Researcher: The target is a Bacteroidota protein containing a secretion system C-terminal sorting domain, and the binder is an antibody Fv.

Target sequence: MKKLLLIIFLLFFTFSFAQQTEKNDSVINKNEPQTTLSSVSAYPNPFIIATKINFQSTKIQLIEFSVKNLLGKTVYFEPVNAKIGYNTIPFNRTDLTEGMYIYTLQTKNEIISKRLVIR

Starting design: VH: QVQLVQSGAEVKKPGSSVKVSCKASGYTFTDYAMNWVRQAPGQGLEYLGIIDIEFNPQNYNEKFKGRVTITADKSTSTAYMELSSLRSEDTAVYYCARSEIEDYGYFYGMDVWGQGTMVTVSS VL: DVVMTQSPLSLPVTLGQPASISCRSSQSVKSKNRDNDLYWFQQRPGQSPRRLIYQNSKRSSGVPDRFSGSGSGTDFTLKISRVEAEDVGVYYCMQSDDNTYTFGQGTKLEIK

In silico complex, binder last:
């Protein structure tokens, strides 16, 4: 009876369940990625001259910000020191031609990529 | 399960065209781009070009520009490569390979490949 | 344009022994802080290529940790710490240049 109620209660929290609980139980879970970046977006996107890359960070860390062409060749690179919470990286088109690009945010253990459209 | 399934082998005459298909399954097709790579018998790999699935911009290896056309159909999750004005040196296995455009993690280009399509150009 | 030169082109190895494959770019294609857009692919006999390494040193999912990539600038290396029978095949490096991807000519790994 008590264990059945506990199982039902745990099912209600499975989505809010941080991966930490399962990772604490297994050596294999120590190798899974931990997310420290979230809410990654560019606004405006598409843009003509300038945009801002917005993201949340759970810790103070170095972010490698890159803009890449469709083949993944880096056309812009900027190291950024993220603060805890909300972060913004201004980005200017400069001499980039209109078209579809990829921006990336990279930490030691994470990479996030999204489309960036210049018109 | 992520999968790229290509159309069957083709035999073509010089001067004709071939269109190879690559059907994707098991992932969000529009989060990726599709590359095409070929391999002549007993030879190495040679890059042809790429298409972004969501917005359809393409980039072609200059060696093939004017002869290669890469397209995609989002409704069928299928990418296509068409090579025109075929020559005997175009005899090769043609591969599709996906590249990540939008995701979380360490998945960069050409992480999943199709099984290949043999195209034979002979008179 | 970039030329990617692999060495050796043929690599016979005894089971359980290490293997090392070199890849040299004719020029550094990347004018940036990092030379980590280098890839390694494995093609087993009769199969499609499989990505082993991306960003110079990161293993793709399902690739054993006996595979490692390293190097910088124009010189890159794929190492297999202990060769197994399933490692037979051809290995290709790949790097972007100005307007395309360029593959090395391949290194054929065989068990002797």
């Amino acid at each position: 009876m008590k264990k059945l109620l506990l199982i039902i209660f745990l099912l209600f929290f499975t989505f809010s369940f941080a991966q930490q609980t399962e990772k604490n139980d297994s050596v294999i879970n120590k190798n899974e990625p931990q997310t420290t970046l979230s809410s990654v977006s560019a606004y405006p996107n598409p843009f003509i001259i300038a945009t801002k890359i917005n993201f949340q960070s759970t810790k103070i860390q170095l972010i490698e910000f890159s803009v890449k062409n469709l083949l993944g060749k880096t056309v812009y690179f900027e190291p950024v020191n993220a603060k805890i919470g909300y972060n913004t990286i201004p980005f200017n088109r400069t001499d980039l031609t209109e078209g579809m690009y990829i921006y990336t945010l990279q930490t030691k253990n994470e990479i996030i990529s999204k489309r960036l459209v210049i018109r | 399960q992520v999968q790229l399934v290509q159309s069957g082998a083709e035999v073509k005459k010089p001067g004709s065209s071939v269109k190879v298909s690559c059907k994707a399954s098991g992932y969000t097709f529009t989060d990726y781009a599709m590359n095409w790579v070929r391999q002549a018998p007993g030879q190495g790999l040679e890059y042809l070009g790429i298409i972004d699935i969501e917005f359809n911009p393409q980039n072609y290896n200059e060696k093939f520009k004017g002869r290669v056309t890469i397209t995609a159909d989002k409704s069928t999750s299928t990418a296509y490569m068409e090579l025109s004005s075929l020559r005997s040196e175009d005899t090769a296995v043609y591969y599709c390979a996906r590249s990540e455009i939008e995701d979380y993690g360490y998945f960069y280009g050409m992480d999943v490949w199709g099984q290949g399509t043999m195209v034979t150009v002979s008179s | 344009d970039v030329v990617m030169t692999q060495s050796p082109l043929s690599l016979p190895v005894t089971l359980g022994q290490p293997a090392s494959i070199s890849c040299r770019s004719s020029q550094s294609v990347k004018s940036k802080n990092r030379d980590n857009d280098l890839y390694w692919f494995q093609q087993r006999p009769g199969q499609s290529p499989r990505r082993l390494i991306y960003q110079n040193s990161k293993r793709s999912s399902g690739v054993p940790d006996r595979f490692s990539g390293s190097g910088s600038g124009t010189d890159f290396t794929l190492k297999i710490s202990r060769v197994e029978a399933e490692d037979v095949g051809v290995y290709y490096c790949m790097q972007s240049d100005d307007n395309t991807y360029t593959f090395g000519q391949g290194t054929k790994l065989e068990i002797k």

How does this design sit on the target?

Modeller: Every structure and effect here comes from computational prediction, not measurement. Residues are numbered sequentially along each chain, without an antibody numbering scheme.

Heavy-chain CDR-H3 lies along a target strand, making backbone hydrogen bonds with I111 and S113. Heavy-chain D52 and E102 both form salt bridges with target R115, while heavy-chain I50, F55, P57 and I101 cover nearby hydrophobic residues. Light-chain Y101 rests against target L71 in a loop, and light-chain R34, D37 and D98 pair with target E64, K68 and K73, respectively. This design is our first reference.

Researcher: Does binding rise after heavy-chain D52→M?

Modeller: No, it is predicted to fall sharply. In CDR-H2, the aspartate lies against target M100 and pairs with R115. Methionine has no charge to offer that arginine, which may explain the loss, but the variant cannot be placed reliably enough to read its contacts.

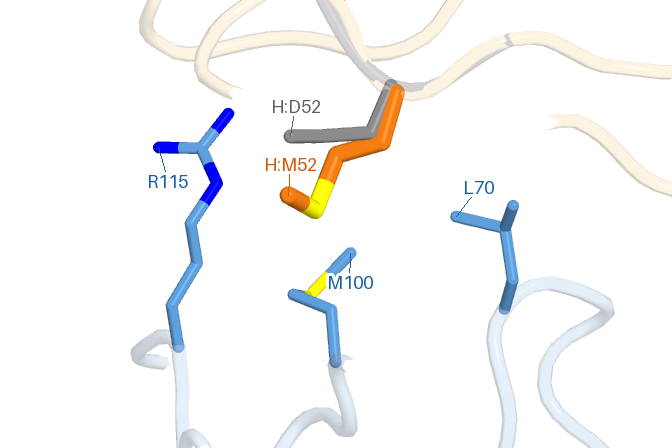
Heavy-chain D52→M is overlaid on the reference pose, with the old side chain gray, the new one orange, and target L70, M100 and R115 blue. Throughout, dashed lines are the polar contacts of just the one model drawn; some don't hold up in repeat predictions, and the text doesn't count them.

Researcher: My colleague thinks heavy-chain D52→G with heavy-chain G105→S binds more poorly than the reference. Is that true?

Modeller: Yes, predicted binding is far weaker, and the pose is uncertain. Glycine removes the carboxylate that meets target R115. Serine adds a side chain where CDR-H3 pairs its backbone with target I111, possibly disturbing that fit. Either substitution could be responsible.

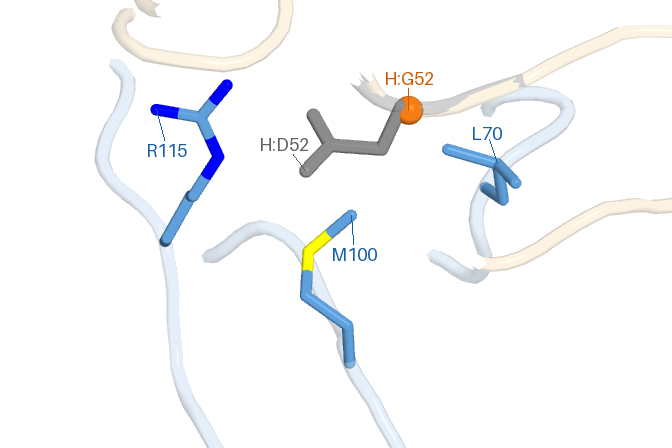
Heavy-chain D52→G is overlaid on the reference pose beside target L70, M100 and R115.

Researcher: How do light-chain D37→H and S96→Y together change affinity?

Modeller: They are expected to lower it greatly, and no dependable pose emerges. Light-chain D37, in CDR-L1, has a salt bridge to target K68 that histidine cannot reproduce. Light-chain S96, in CDR-L3, only grazes target K73, and tyrosine needs much more room. Lost charge and crowding are both plausible, but this variant cannot separate them.

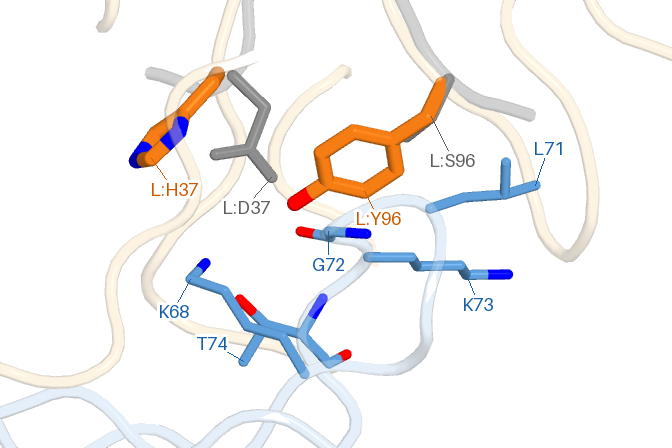
Light-chain D37→H and S96→Y are overlaid on the reference pose near target K68, L71, G72, K73 and T74.

Researcher: Rate heavy-chain F107→G combined with light-chain N33→Y.

Modeller: Beneficial, by the prediction, and this variant becomes the reference. Heavy-chain position 107, in CDR-H3, has no consistent target contact before or after. Light-chain N33 has none either, but tyrosine there lies across target V75, Y76 and F77. Light-chain R34 also gains contact with target T74, while heavy-chain I50 loses target L71. Covering a hydrophobic strand with a ring is an attractive explanation, although neither substitution can take the credit alone.

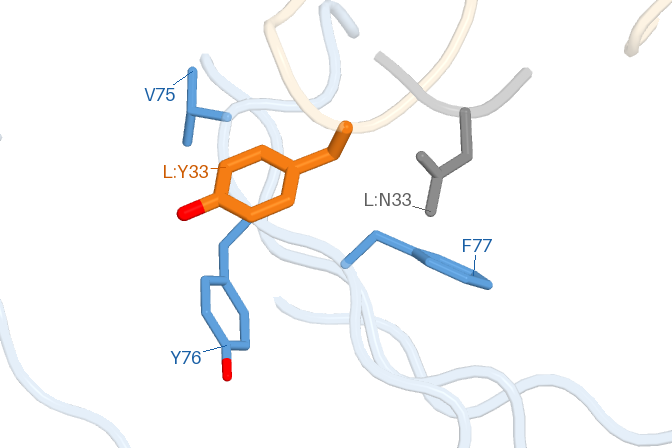
Light-chain N33→Y is shown beside target V75, Y76 and F77, with the earlier binder overlaid on the new pose.

Researcher: Determine whether binding rises after light-chain Y33→R.

Modeller: No, modelled binding stays about level, so the reference keeps tyrosine. Arginine retains target F77, trades V75 and Y76 for T74, and forms a salt bridge with E64. Meanwhile, light-chain R34 loses its own bridge to E64 and its contacts with T74 and F77. The gains and losses may cancel, and a ring seems not to be essential here.

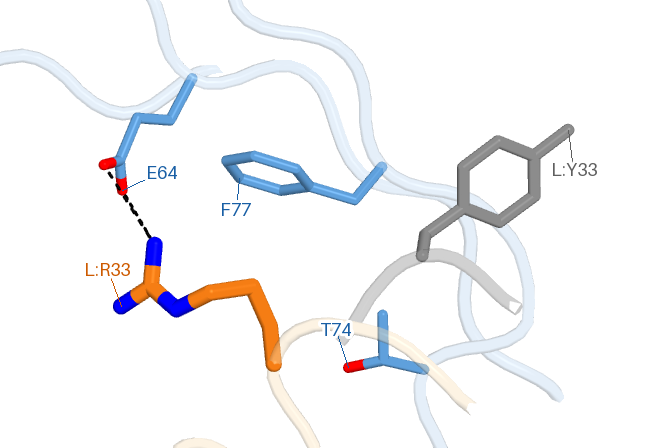
Light-chain Y33→R is shown near target E64, T74 and F77, with the earlier binder overlaid on the new pose.

Researcher: My colleague expects heavy-chain I101→W to weaken binding. Do you agree?

Modeller: Yes, the computed loss is large. This CDR-H3 isoleucine sits against target I102 and R115. Tryptophan keeps both and reaches L70, and heavy-chain I50 regains target L71, but the binder shifts. Heavy-chain E54 leaves target R115, and heavy-chain E102 loses both its contact with K114 and its hydrogen bond to the R115 backbone. The larger ring probably disrupts more than it adds.

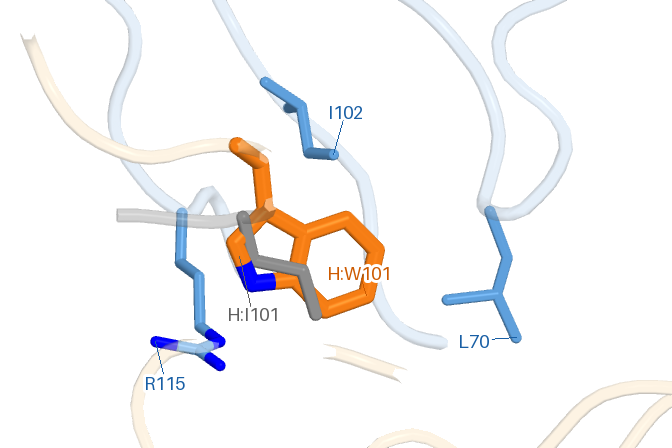
Heavy-chain I101→W is shown beside target L70, I102 and R115, with the earlier binder overlaid on the new pose.

Researcher: How does heavy-chain D52→S change affinity?

Modeller: It lowers predicted affinity steeply, leaving the binder's placement unresolved. Serine is small and can hydrogen bond, but it cannot replace the salt bridge to target R115. Polarity alone appears insufficient.

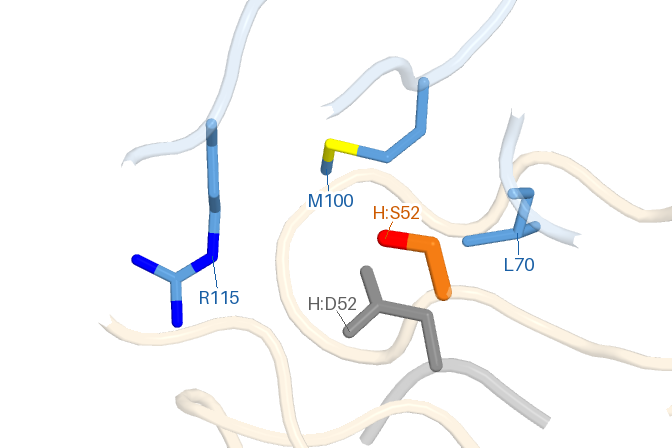
Heavy-chain D52→S is shown with target L70, M100 and R115.

Researcher: How would you rate heavy-chain D52→V?

Modeller: Very harmful in the prediction, again without a trustworthy pose. Valine might suit target M100, but offers R115 no charge. Methionine, serine and valine all fare badly despite their different shapes, which points to the carboxylate as the important feature.

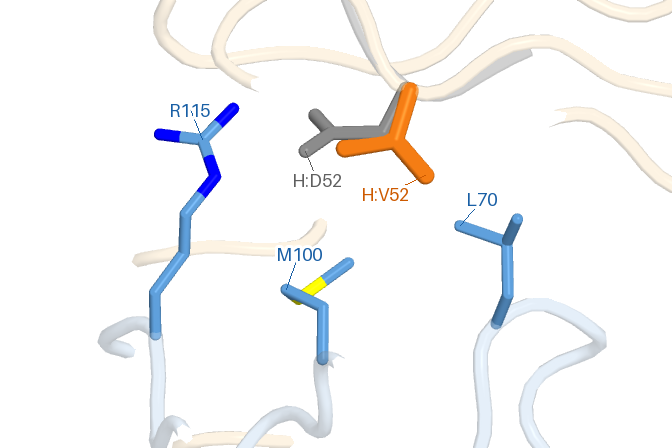
Heavy-chain D52→V is overlaid on the reference pose near target L70, M100 and R115.

Researcher: Does binding rise with heavy-chain E102→D?

Modeller: No, it is expected to drop severely. This CDR-H3 glutamate lies against target K114 and R115, engaging both the charge and the backbone of the arginine. The variant's contacts are uncertain, but aspartate keeps the charge and is one carbon shorter, so reach probably matters too.

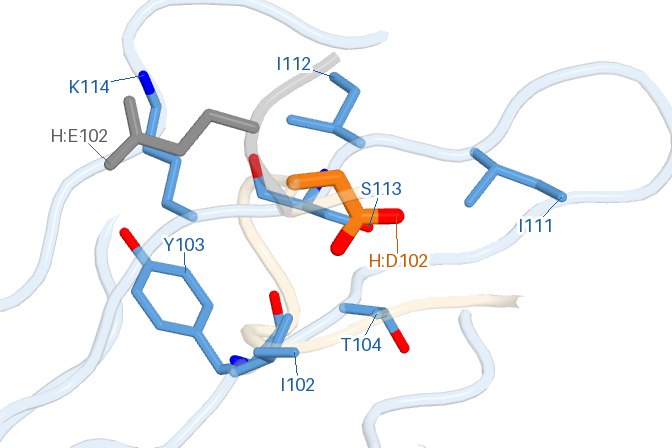
Heavy-chain E102→D is overlaid on the reference pose, with target I102 to T104 and I111 to K114.

Researcher: Is my colleague justified in thinking that light-chain S31→R binds more poorly than the reference?

Modeller: No, it is predicted to bind more strongly, and it becomes the reference. The CDR-L1 serine hydrogen bonds to the backbone of target T74, whereas arginine lies against K73. Heavy-chain I50 recovers target L71, while light-chain R34 loses target T74 and F77, and light-chain N36 loses K73. Two positive charges now sit close together, so the gain is not easily explained; the new packing may outweigh the repulsion.

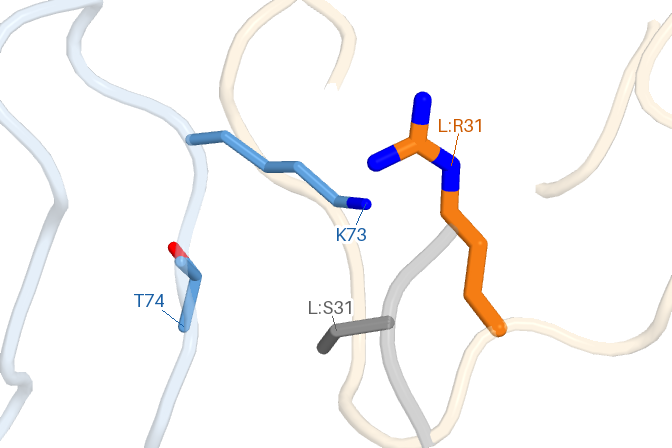
Light-chain S31→R is shown with target K73 and T74.

Researcher: What does light-chain D37→W do to affinity?

Modeller: It lowers the modelled affinity, so aspartate stays. In the current reference, that aspartate only brushes target K73. Tryptophan makes contact with target K68, but removes a negative charge near both lysines. This region may prefer an acid to a bulky ring even without a direct salt bridge.

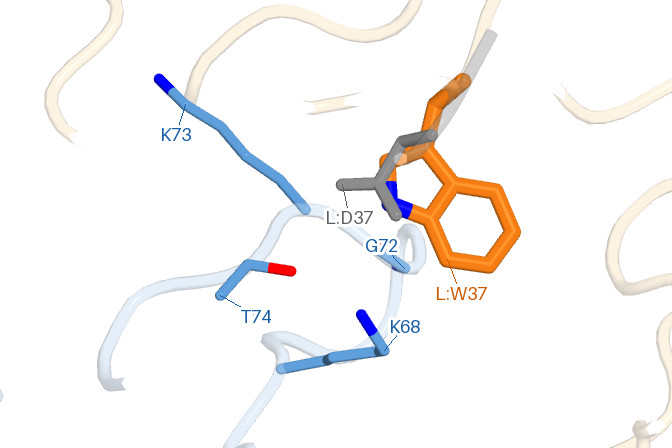
Light-chain D37→W is shown with target K68, G72, K73 and T74.

Researcher: Rate heavy-chain E100→R for its effect on binding.

Modeller: Beneficial, as computed, and it is carried into the reference. Neither side chain at this CDR-H3 position makes lasting contact with the target. Elsewhere, light-chain D35 gains a salt bridge with target K68. The effect may be indirect, perhaps through the arrangement of the loops, but the contacts do not show how.

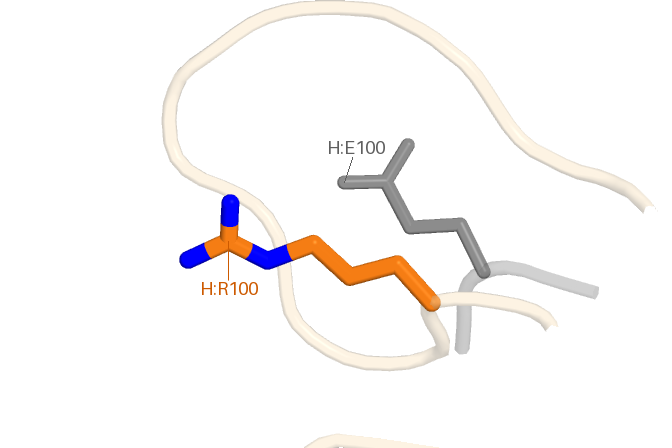
Heavy-chain E100→R is shown with no target residue close enough to draw.

Researcher: Determine whether binding rises after heavy-chain Y108→E.

Modeller: No, predicted binding falls. This CDR-H3 tyrosine now only skims target G72, and glutamate finds no stable partner. Heavy-chain F55 gains contact with target M100, but light-chain D35 loses its packing against target K73 and T74. The ring may help support the neighbouring light-chain loop.

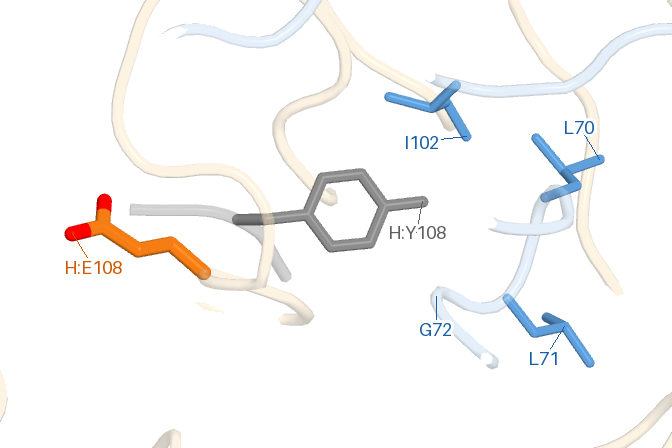
Heavy-chain Y108→E is shown with target L70, L71, G72 and I102.

Researcher: My colleague suspects that light-chain R34→G weakens binding. What is your opinion?

Modeller: The prediction agrees with your colleague. The arginine no longer holds a regular target contact, and glycine makes none. Yet light-chain D35 and D98 lose packing against target K73, and heavy-chain F55 loses target V117, although heavy-chain Y108 gains target L71. Glycine might loosen CDR-L1, disturbing residues that do touch the target.

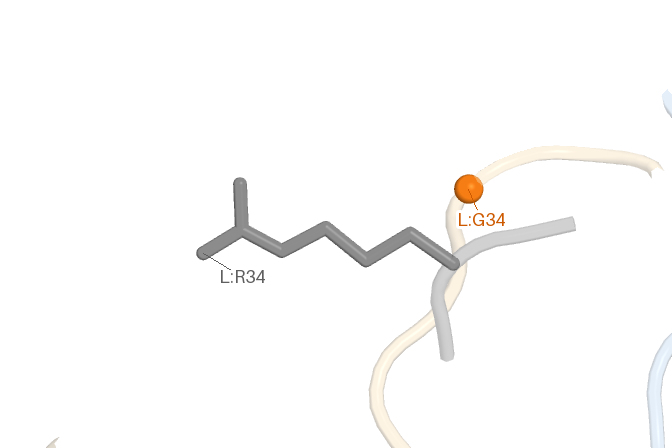
Light-chain R34→G is shown with no target residue near enough to include.

Researcher: Which variant ranks best overall?

Modeller: The one carrying heavy-chain E100→R and F107→G with light-chain S31→R and N33→Y. Its predicted binding is far better than the starting design's, with moderate confidence in the modelled interface.

Its sequence is: VH: QVQLVQSGAEVKKPGSSVKVSCKASGYTFTDYAMNWVRQAPGQGLEYLGIIDIEFNPQNYNEKFKGRVTITADKSTSTAYMELSSLRSEDTAVYYCARSRIEDYGYGYGMDVWGQGTMVTVSS VL: DVVMTQSPLSLPVTLGQPASISCRSSQSVKRKYRDNDLYWFQQRPGQSPRRLIYQNSKRSSGVPDRFSGSGSGTDFTLKISRVEAEDVGVYYCMQSDDNTYTFGQGTKLEIK

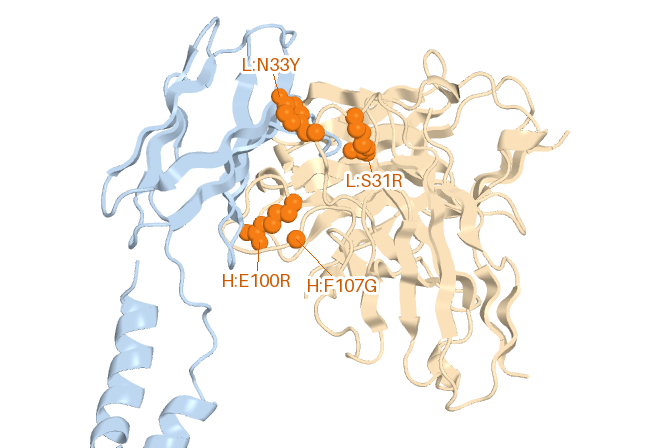
The whole final complex is shown with the target pale blue, the binder pale orange, and side chains that differ from the start as orange spheres.

Researcher: What does this target want from a binder?

Modeller: The predictions favor two well-placed acids at target R115: aspartate at heavy-chain 52 and glutamate at heavy-chain 102. Beside them, they prefer isoleucine to tryptophan at heavy-chain 101. The best variant also keeps CDR-H3 backbone pairing with target S113 and hydrophobic cover over L70, L71 and M100.

On the light chain, they favor arginine at 31 and tyrosine or arginine at 33, with D35, D37 and D98 supplying negative charge near target K68 and K73. Residues with little direct contact count too: heavy-chain R100 and Y108 and light-chain R34 are preferred, while heavy-chain G107 is supported only as part of a pair.

They argue against neutral residues at heavy-chain 52, a shorter acid at heavy-chain 102, and tryptophan at heavy-chain 101 or light-chain 37, even though that ring adds a contact.